# Fitting a nanobody to a Paenibacillaceae transcriptional regulator

How does one small binder satisfy oily side chains, a charged arginine and exposed loop backbone all at once? That is the problem posed by this site on a transcriptional regulator from Paenibacillaceae. Nothing here is measured: the structures are predicted, and each effect on binding reflects a model's assessment of the interface.

The target: MLKKGLSYSVVTFLRSIWFPVIGNFNDLHPEYEVRDFNNRYRYLDLAYMPGGAKGCIEIHDYRSHARDIEVERFKDLCMKQALLVLDDWSFLPIAYLSIRDDPGVCKQLVLSFVGKFLSIDIASGLNWAEKETIRFSSRLMRTFEARELSAHLSLSEHRTRVILRSLVAKNILVVASGKQRYRTYRLNDKNLTGATAINQSKMPPLNF

The starting nanobody: EVQLVESGGGLVQAGGSLRLSCVASGITFDDRFLAWYRQPPGNERDWVATIDGDDTKYADSVKGRFTVSRDNAKNTLYLQMNSLEPEDTATYYCWDLDYNIWGQGTLVTVSS

Structure prediction before any mutation:
């Protein structure tokens, strides 16, 4: 029973990008098996499945050999992505070289990706405007002011500030900087990491 | 064949100390992402600590009491456990990210 190790690209992503941002490997399933249109097996680099959600993370490693091999790999990657999209998977492709060249961007992408699934766990008991505020904040890779959210929601600034106060009181948002009418906001980092390091009792090992 | 073997578990009184070891064969521990987990009786496995190169991180429940370290010459991962509490009673497992493999575990029982 010899185990084959995870690919170098996946290990590098997990060490350099995922773990520094998320702090755990909860809900990640390496080499997750899916079926294609011909009922043949395909394997995802990582499936991220909090609460049964369907998130796929693929680490694309550039290793050119012969032109024909590169063409067939590209066609296969496109087919794989098409399969996932049609089966309602959220898809996050990461170029391996971007991990080296742009690690900050990769970390921001992971944070945003995980945030897409946050509303499933946090959204119980939240109204539509509160849920949309979470989505807006998770997609925005910076802090924001009430007027930006007001424009996004098409609500008055007064109503928008009520929403922001509610989410701050619930520890879903935090005040990032500024005072009074110029106050900026962002998602609370603890909520973005899903099952945080604090919630370790629910952390399954990566499966093979 | 890649194998991880934990040792150093046993019975210890509350407030006591214990050092766990994890010896690898078939791989070297040099500059790898390694972790300790624990499984309390009747419960799920919980993360305890990680070491990635020289960077260490700890679960809040063990911060300040437990120390993870690595001896590359001996190909061994250590967990120094101080100020042990009955809630630390568990089977402790060593884990390697690259191979996604576990050791067999070593039982630690902390009596009150």
């Amino acid at each position: 029973m010899l185990k084959k190790g995870l690919s170098y690209s996946v290990v590098t992503f997990l060490r350099s990008i995922w773990f520094p941002v998320i702090g755990n490997f909860n809900d990640l399933h390496p080499e997750y098996e899916v079926r294609d249109f011909n009922n043949r097996y395909r394997y995802l680099d990582l499936a991220y499945m909090p609460g049964g959600a369907k998130g796929c993370i693929e680490i694309h490693d550039y290793r050119s050999h012969a032109r024909d091999i590169e063409v067939e790999r590209f066609k296969d990657l496109c087919m794989k992505q098409a399969l996932l999209v049609l089966d309602d998977w959220s898809f996050l492709p990461i170029a391996y070289l971007s991990i080296r060249d742009d690690p900050g961007v990769c970390k921001q992408l992971v944070l945003s990706f995980v945030g897409k699934f946050l509303s499933i766990d946090i959204a119980s008991g939240l109204n539509w405007a509160e849920k949309e505020t979470i989505r807006f904040s998770s997609r925005l890779m910076r802090t924001f002011e009430a007027r930006e959210l007001s424009a996004h929601l098409s609500l008055s600034e007064h109503r928008t500030r009520v929403i922001l106060r509610s989410l701050v009181a619930k520890n879903i948002l935090v005040v990032a900087s500024g005072k009074q009418r110029y106050r900026t906001y962002r998602l609370n980092d603890k909520n973005l990491t899903g099952a945080t390091a604090i919630n370790q009792s629910k952390m399954p090992p990566l499966n093979f | 064949e890649v194998q991880l073997v934990e040792s150093g578990g046993g019975l210890v009184q509350a407030g006591g100390s214990l050092r766990l070891s994890c010896v690898a064969s078939g791989i070297t521990f040099d500059d790898r992402f390694l972790a300790w987990y624990r499984q309390p009786p009747g419960n799920e496995r919980d993360w305890v600590a990680t070491i990635d190169g020289d960077d260490t991180k700890y679960a809040d429940s063990v911060k300040g009491r437990f120390t993870v370290s690595r001896d590359n010459a001996k190909n061994t991962l250590y967990l120094q456990m101080n100020s042990l509490e009955p809630e630390d009673t568990a089977t402790y497992y060593c884990w390697d990210l690259d191979y996604n493999i576990w050791g067999q575990g070593t039982l630690v029982t902390v009596s009150s």

Numbering runs sequentially along each chain, with no antibody scheme. At the start, binder F33 rests against target R15, F19 and F25, while binder D52 forms a salt bridge with that arginine. The nanobody's third binding loop, CDR3, reaches both ends of the target chain.

## 1. Position 100

Changing N to Y at position 100 is predicted to strengthen binding. This CDR3 asparagine hydrogen-bonds with target K3 and L206, whereas tyrosine lies against target L6, P30 and P204. The pose shifts, and binder W95 and W102 lose contacts, but burying the ring may compensate. This becomes the working design.

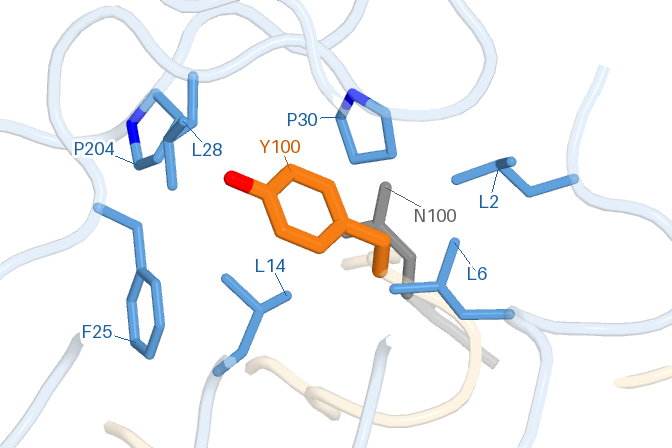
N to Y at position 100 near target L6, P30 and P204, with the old side chain gray, the new one orange and target residues blue. Here and below, any dashes link polar atoms that lie close in one sampled model; the description keeps to bonds found in a majority of the models.

## 2. Positions 34 and 99

With L to T at position 34 and Y to M at position 99, the nanobody is more likely to bind, by the model. Neither residue at 34 touches the target consistently, and methionine covers target K4 and G5 as tyrosine does. The pose shifts and binder Y37 leaves target M203, so the contacts do not explain the gain. Both changes carry forward.

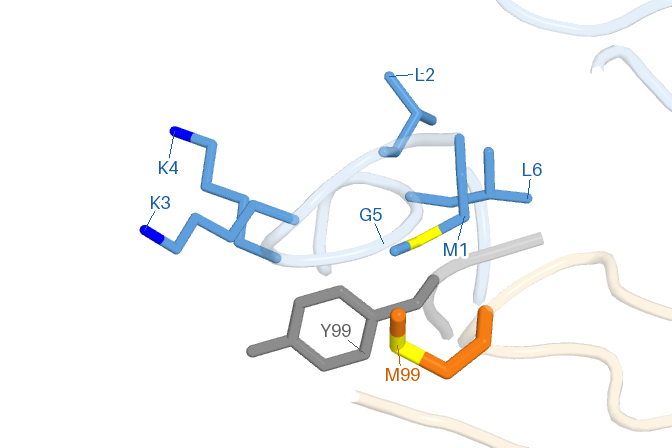
Y to M at position 99, beside target K4 and G5.

## 3. Position 100

Going from Y to G at position 100 is predicted to weaken binding. The nanobody adopts a different pose, where glycine makes a backbone hydrogen bond with target L6. That probably fails to repay the loss of the ring against target L6 and P30. Tyrosine stays.

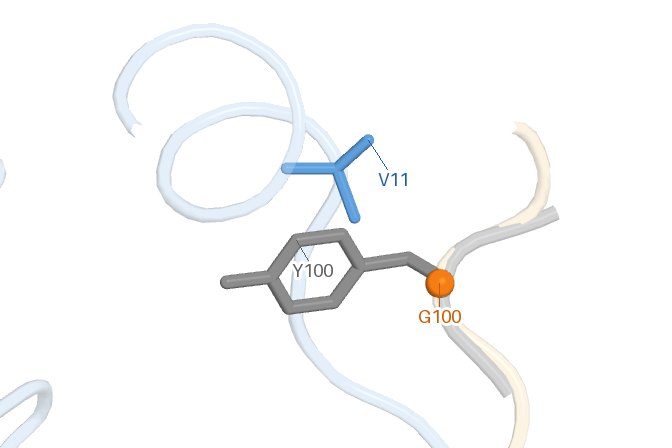
Y to G at position 100 near target V11, with the old binder laid onto the new pose.

## 4. Positions 31 and 100

Pairing D to E at position 31 with Y to H at position 100 is predicted to diminish binding sharply. In the working design, D31 bonds to target R15 through its backbone, and Y100 meets target L6 and P30. A longer acid or a smaller, more polar ring could disturb these, but the model cannot place the variant reliably. Neither change is kept.

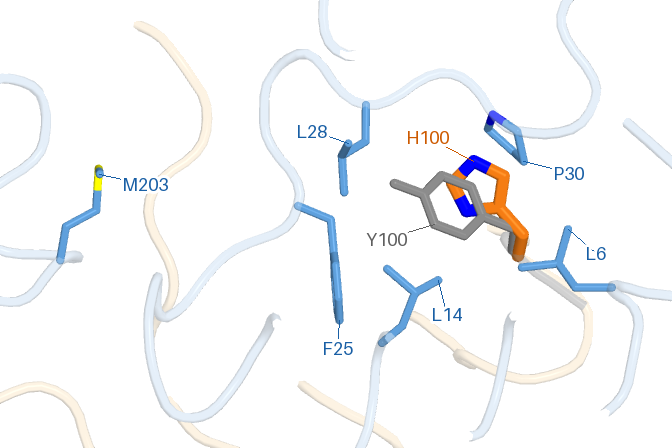
Y to H at position 100, among target L6, F25 and P30.

## 5. Positions 32 and 98

The model rates R to S at position 32 plus D to Y at position 98 as less likely to bind. Position 32 has no lasting target contact either way. Tyrosine retains the backbone bond to target L6 but loses target V11, and the shifted pose breaks the bond from binder D31 to target R15. Those losses may explain the drop, and the pair is discarded.

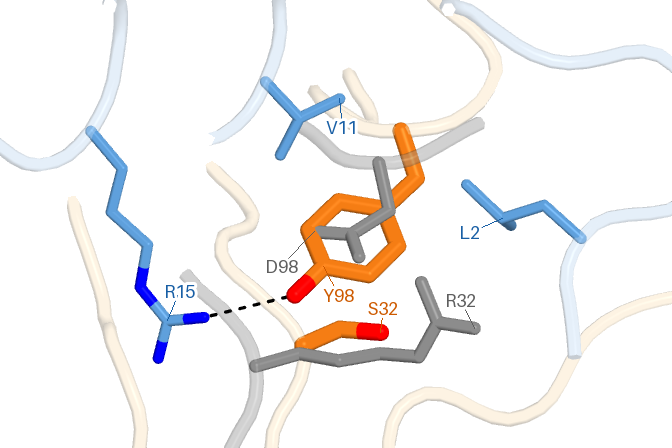
D to Y at position 98 and R to S at position 32, with target L2, V11 and R15.

## 6. Position 55

Swapping D to A at position 55 leaves predicted binding about the same. The pose shifts, but neither side chain holds on to the target, suggesting that this CDR2 charge matters little. The working design keeps its aspartate.

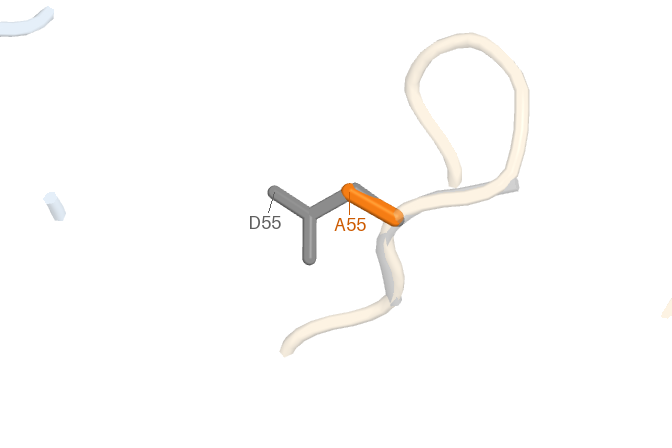
D to A at position 55, with the old binder laid onto the new pose and no target residue close enough to draw.

## 7. Positions 31 and 97

Together, D to Q at position 31 and L to A at position 97 are predicted to weaken binding greatly. Binder L97 nestles among target V11, L14, R15 and F25, a space alanine is probably too small to fill. Glutamine also removes a negative charge near target R15. No dependable structure emerges, either change could be responsible, and both are dropped.

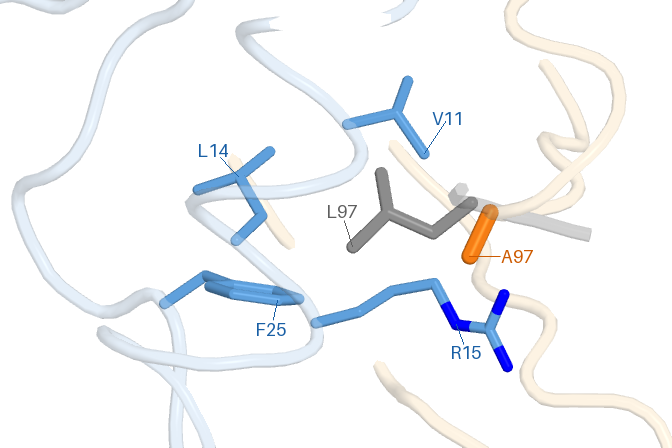
L to A at position 97, surrounded by target V11, L14, R15 and F25.

## 8. Positions 52, 57 and 99

Combining D to P at position 52, K to R at position 57 and M to I at position 99 makes binding far less likely, by the model. Binder K57 only grazes target F19, and M99 lies along target K4 and G5. Proline cannot keep the salt bridge to target R15, making it a plausible culprit, though the new pose is uncertain. The working design stands.

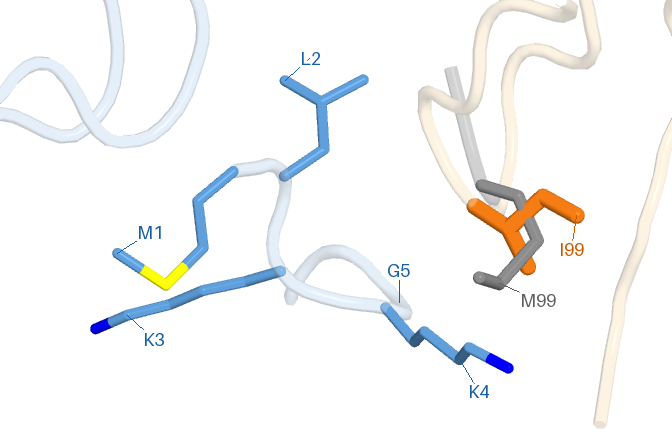
M to I at position 99, beside target K3, K4 and G5.

## 9. Positions 33 and 99

F to S at position 33 with M to G at position 99 is predicted to diminish binding severely. Serine removes the ring that spans target R15, F19 and F25, while glycine removes the side chain along target K4 and G5. Losing so much nonpolar surface may be why the model finds no convincing arrangement. Both changes are set aside.

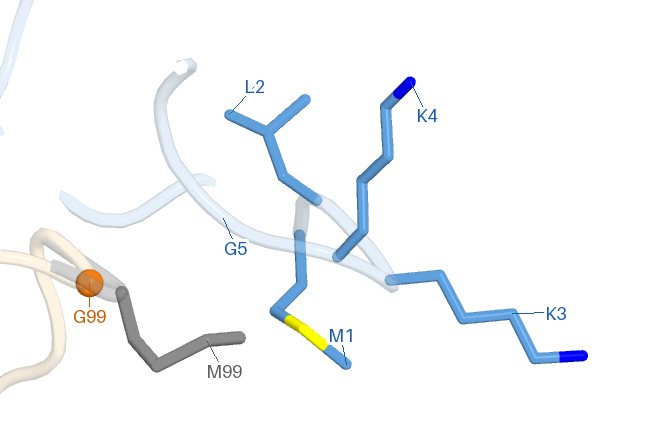
M to G at position 99 near target K4 and G5, with the variant laid onto the earlier pose.

## 10. Positions 98 and 100

Binding is predicted to weaken with D to N at position 98 and Y to D at position 100. Asparagine preserves the contacts with target L6 and V11. Position 100 trades target L6 and P30 for L206 and a backbone bond to K3, which binder M99 now also touches. The lost ring contacts may outweigh these additions, and the pair is not adopted.

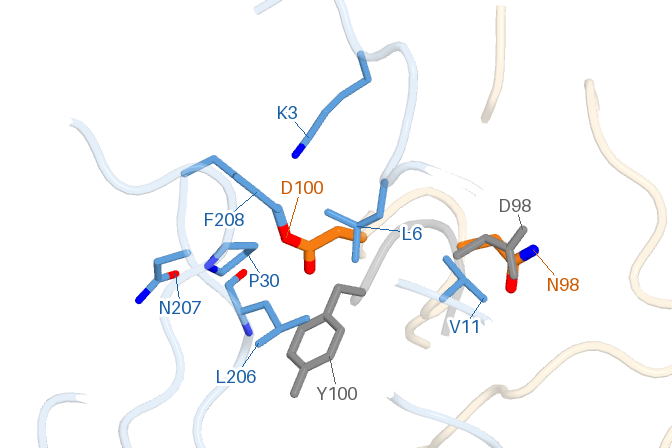
Y to D at position 100 and D to N at position 98, with target K3, L6, V11 and L206.

## 11. Positions 33, 98 and 100

After F to D at position 33, D to F at position 98 and Y to I at position 100, the model finds binding much less likely. It offers no trustworthy pose. Putting a charge where a ring meets target F19 and F25 looks costly, although the CDR3 changes near target L6 could contribute. None carries forward.

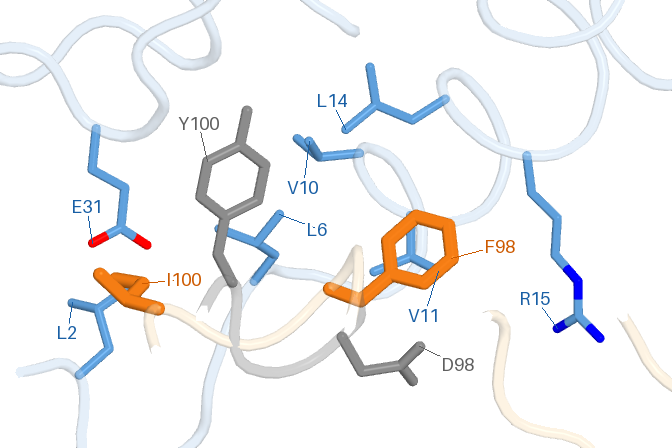
D to F at position 98 and Y to I at position 100 near target L6 and V11, with the variant laid onto the earlier pose.

## 12. Positions 52, 97 and 100

This step makes D to R at position 52, L to F at position 97 and Y to V at position 100, and is predicted to weaken binding drastically. Arginine would face target R15 with a like charge, phenylalanine may crowd target L14 and F25, and valine has less reach toward target P30. With the pose unresolved, these remain guesses. All three are dropped.

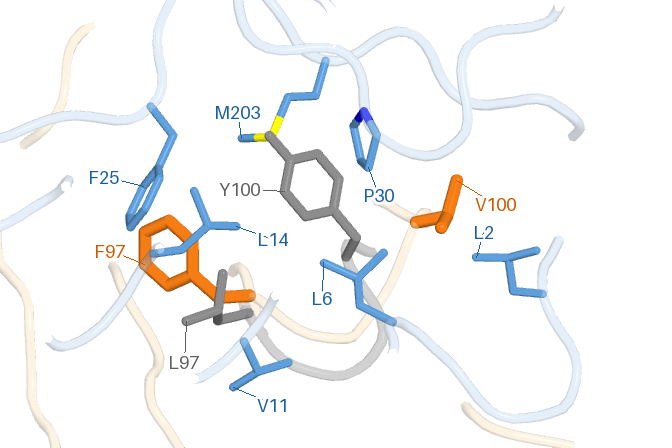
Y to V at position 100 and L to F at position 97 near target L14, F25 and P30, with the variant laid onto the earlier pose.

## 13. Positions 32 and 100

R to L at position 32 alongside Y to R at position 100 leaves the nanobody far less likely to bind, by the model. Binder R32 has no steady partner on the target, while a charge at 100 may suit nonpolar target L6 and P30 poorly. There is no reliable structure to check this against, and the working design is unchanged.

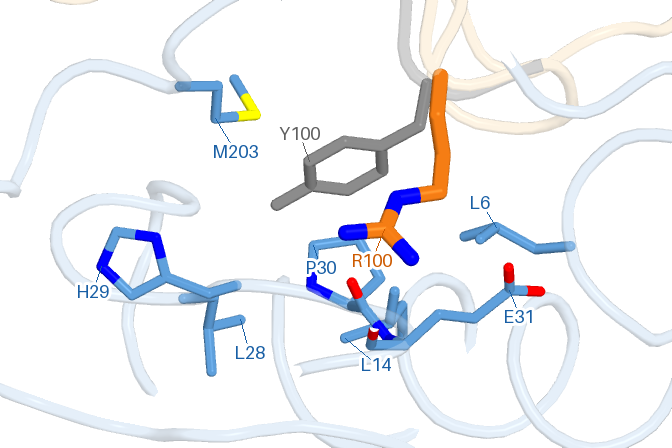
Y to R at position 100 near target L6 and P30, with the variant laid onto the earlier pose.

## 14. Positions 98, 99 and 100

Changing D to Q at position 98, M to Y at position 99 and Y to N at position 100 is predicted to boost binding. Glutamine keeps the backbone pairing with target L6, adds a side-chain hydrogen bond to that backbone and touches target G5. Binder Y99 covers target K4 and G5, and N100 regains target K3, L206 and F208. As the pose shifts, target R15 loses binder L97 but gains a salt bridge with binder D31.

All three carry forward. Since 99 and 100 return to their starting residues, glutamine is an appealing explanation, though it is never tested alone.

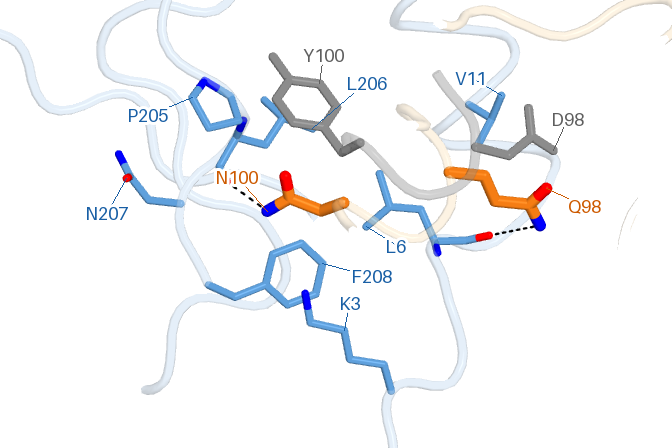
Y to N at position 100 and D to Q at position 98, with target K3, L6, L206 and F208.

## 15. Positions 33, 98 and 100

F to I at position 33, Q to R at position 98 and N to D at position 100 are together predicted to diminish binding steeply. Isoleucine lacks a flat face for target F19 and F25, arginine brings positive charge near target R15, and aspartate's side chain cannot donate a hydrogen bond to target L206. Any could matter, as the pose is uncertain. None is kept.

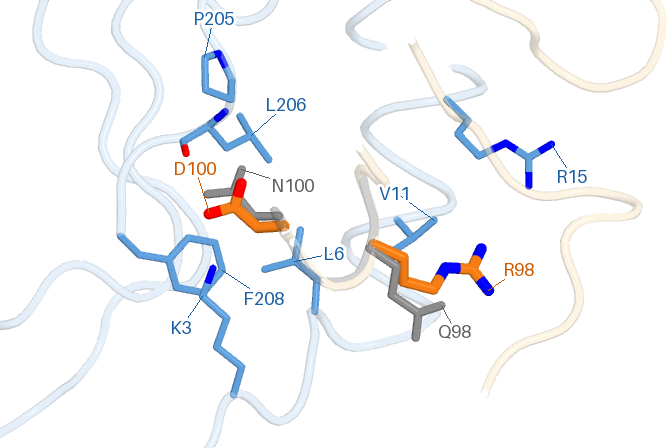
Q to R at position 98 and N to D at position 100 near target L6, R15 and L206, with the variant laid onto the earlier pose.

## 16. Positions 33, 97 and 101

By the model, F to L at position 33, L to I at position 97 and I to L at position 101 make binding much less likely. Binder F33 and L97 both meet target F25, while binder I101 touches target K3. Every replacement is hydrophobic, yet no credible pose results, suggesting that shape matters as well as oiliness. The working design stays.

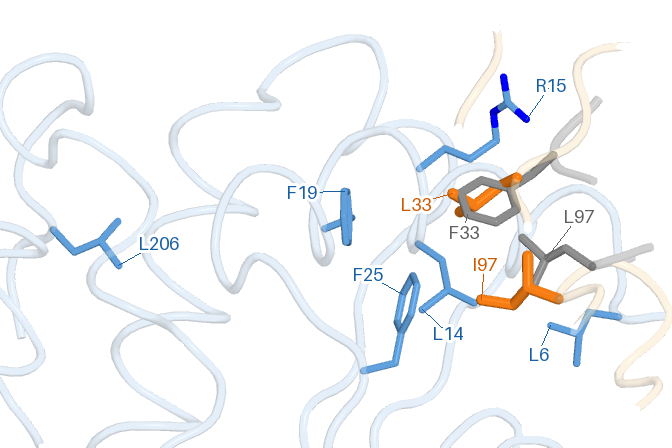
L to I at position 97 and F to L at position 33, with target L14, F19 and F25.

## 17. Positions 50 and 100

T to L at position 50 with N to Q at position 100 is predicted to strengthen binding. Threonine only brushes target M203, whereas leucine settles against both it and target F19, plausibly extending the hydrophobic contact. Glutamine gives up asparagine's hydrogen bonds and lies against target K3, L6 and F208. The changes share the credit, and both join the working design.

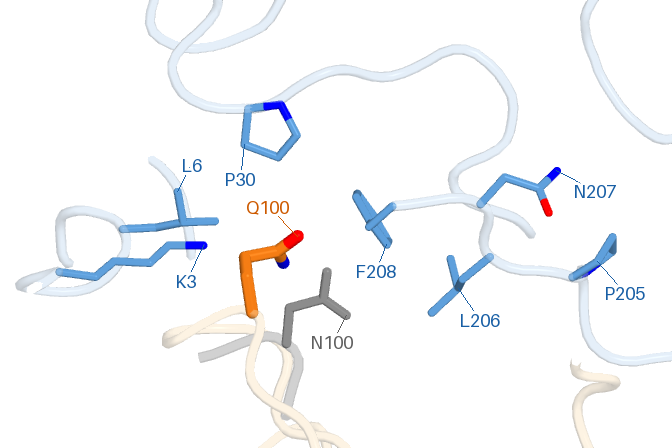
N to Q at position 100, among target K3, L6 and F208.

## 18. Positions 34, 98 and 100

With T to L at position 34, Q to D at position 98 and Q to N at position 100, binding is predicted to weaken greatly. In a different pose, D98 leaves target L6 for a salt bridge with target R15, and N100 bonds to the L6 backbone instead. Position 34 still has no steady contact. This variant is the starting design plus L50, so that leucine apparently cannot sustain the gain alone. The changes are discarded.

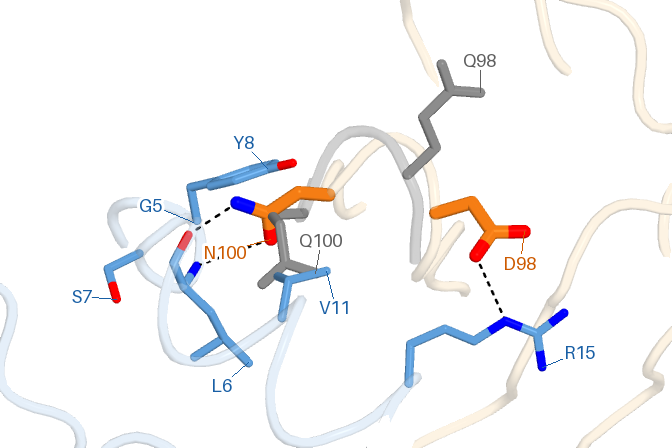
Q to N at position 100 and Q to D at position 98 near target L6, V11 and R15, with the old binder laid onto the new pose.

## What this target wants

The best design comes from step 17 and differs from the start by T34, L50, Q98 and Q100. Its interface is confidently modelled, and it is predicted to be far more likely to bind.

Its sequence: EVQLVESGGGLVQAGGSLRLSCVASGITFDDRFTAWYRQPPGNERDWVALIDGDDTKYADSVKGRFTVSRDNAKNTLYLQMNSLEPEDTATYYCWDLQYQIWGQGTLVTVSS

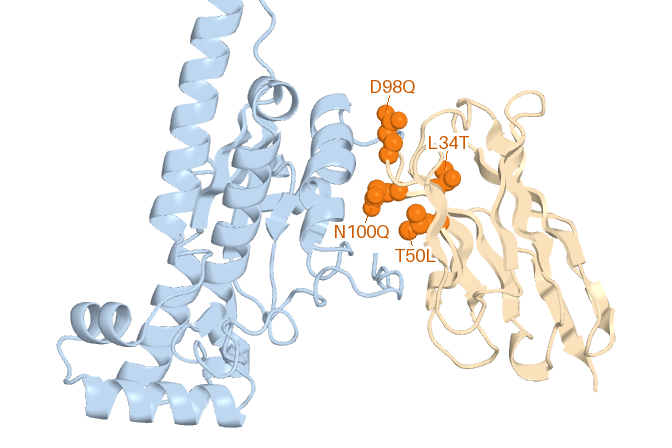
The whole final complex, with the target pale blue, the binder pale orange and side chains that differ from the start as orange spheres.

The predictions favor a closely fitted hydrophobic center: an aromatic ring at binder position 33, tryptophan at 95 and leucines at 50 and 97, together covering target L14, F19, F25, M203 and L206. Beside it, aspartates at 31 and 52 pair with target R15.

Along the target's loops, they favor glutamine at 98 to bond with the backbone of target L6, and tyrosine or methionine at 99 against target K4 and G5. Position 100 appears to depend on its neighbors, with tyrosine doing well beside binder D98 and a neutral amide beside Q98. Threonine at 34 accompanies the gains without an evident contact.

Most warnings come from combined changes, so they are tentative. The predictions disfavor replacing binder F33 or L97, even with similar hydrophobic residues, removing the acid at 52, or putting glycine or a charge at 100.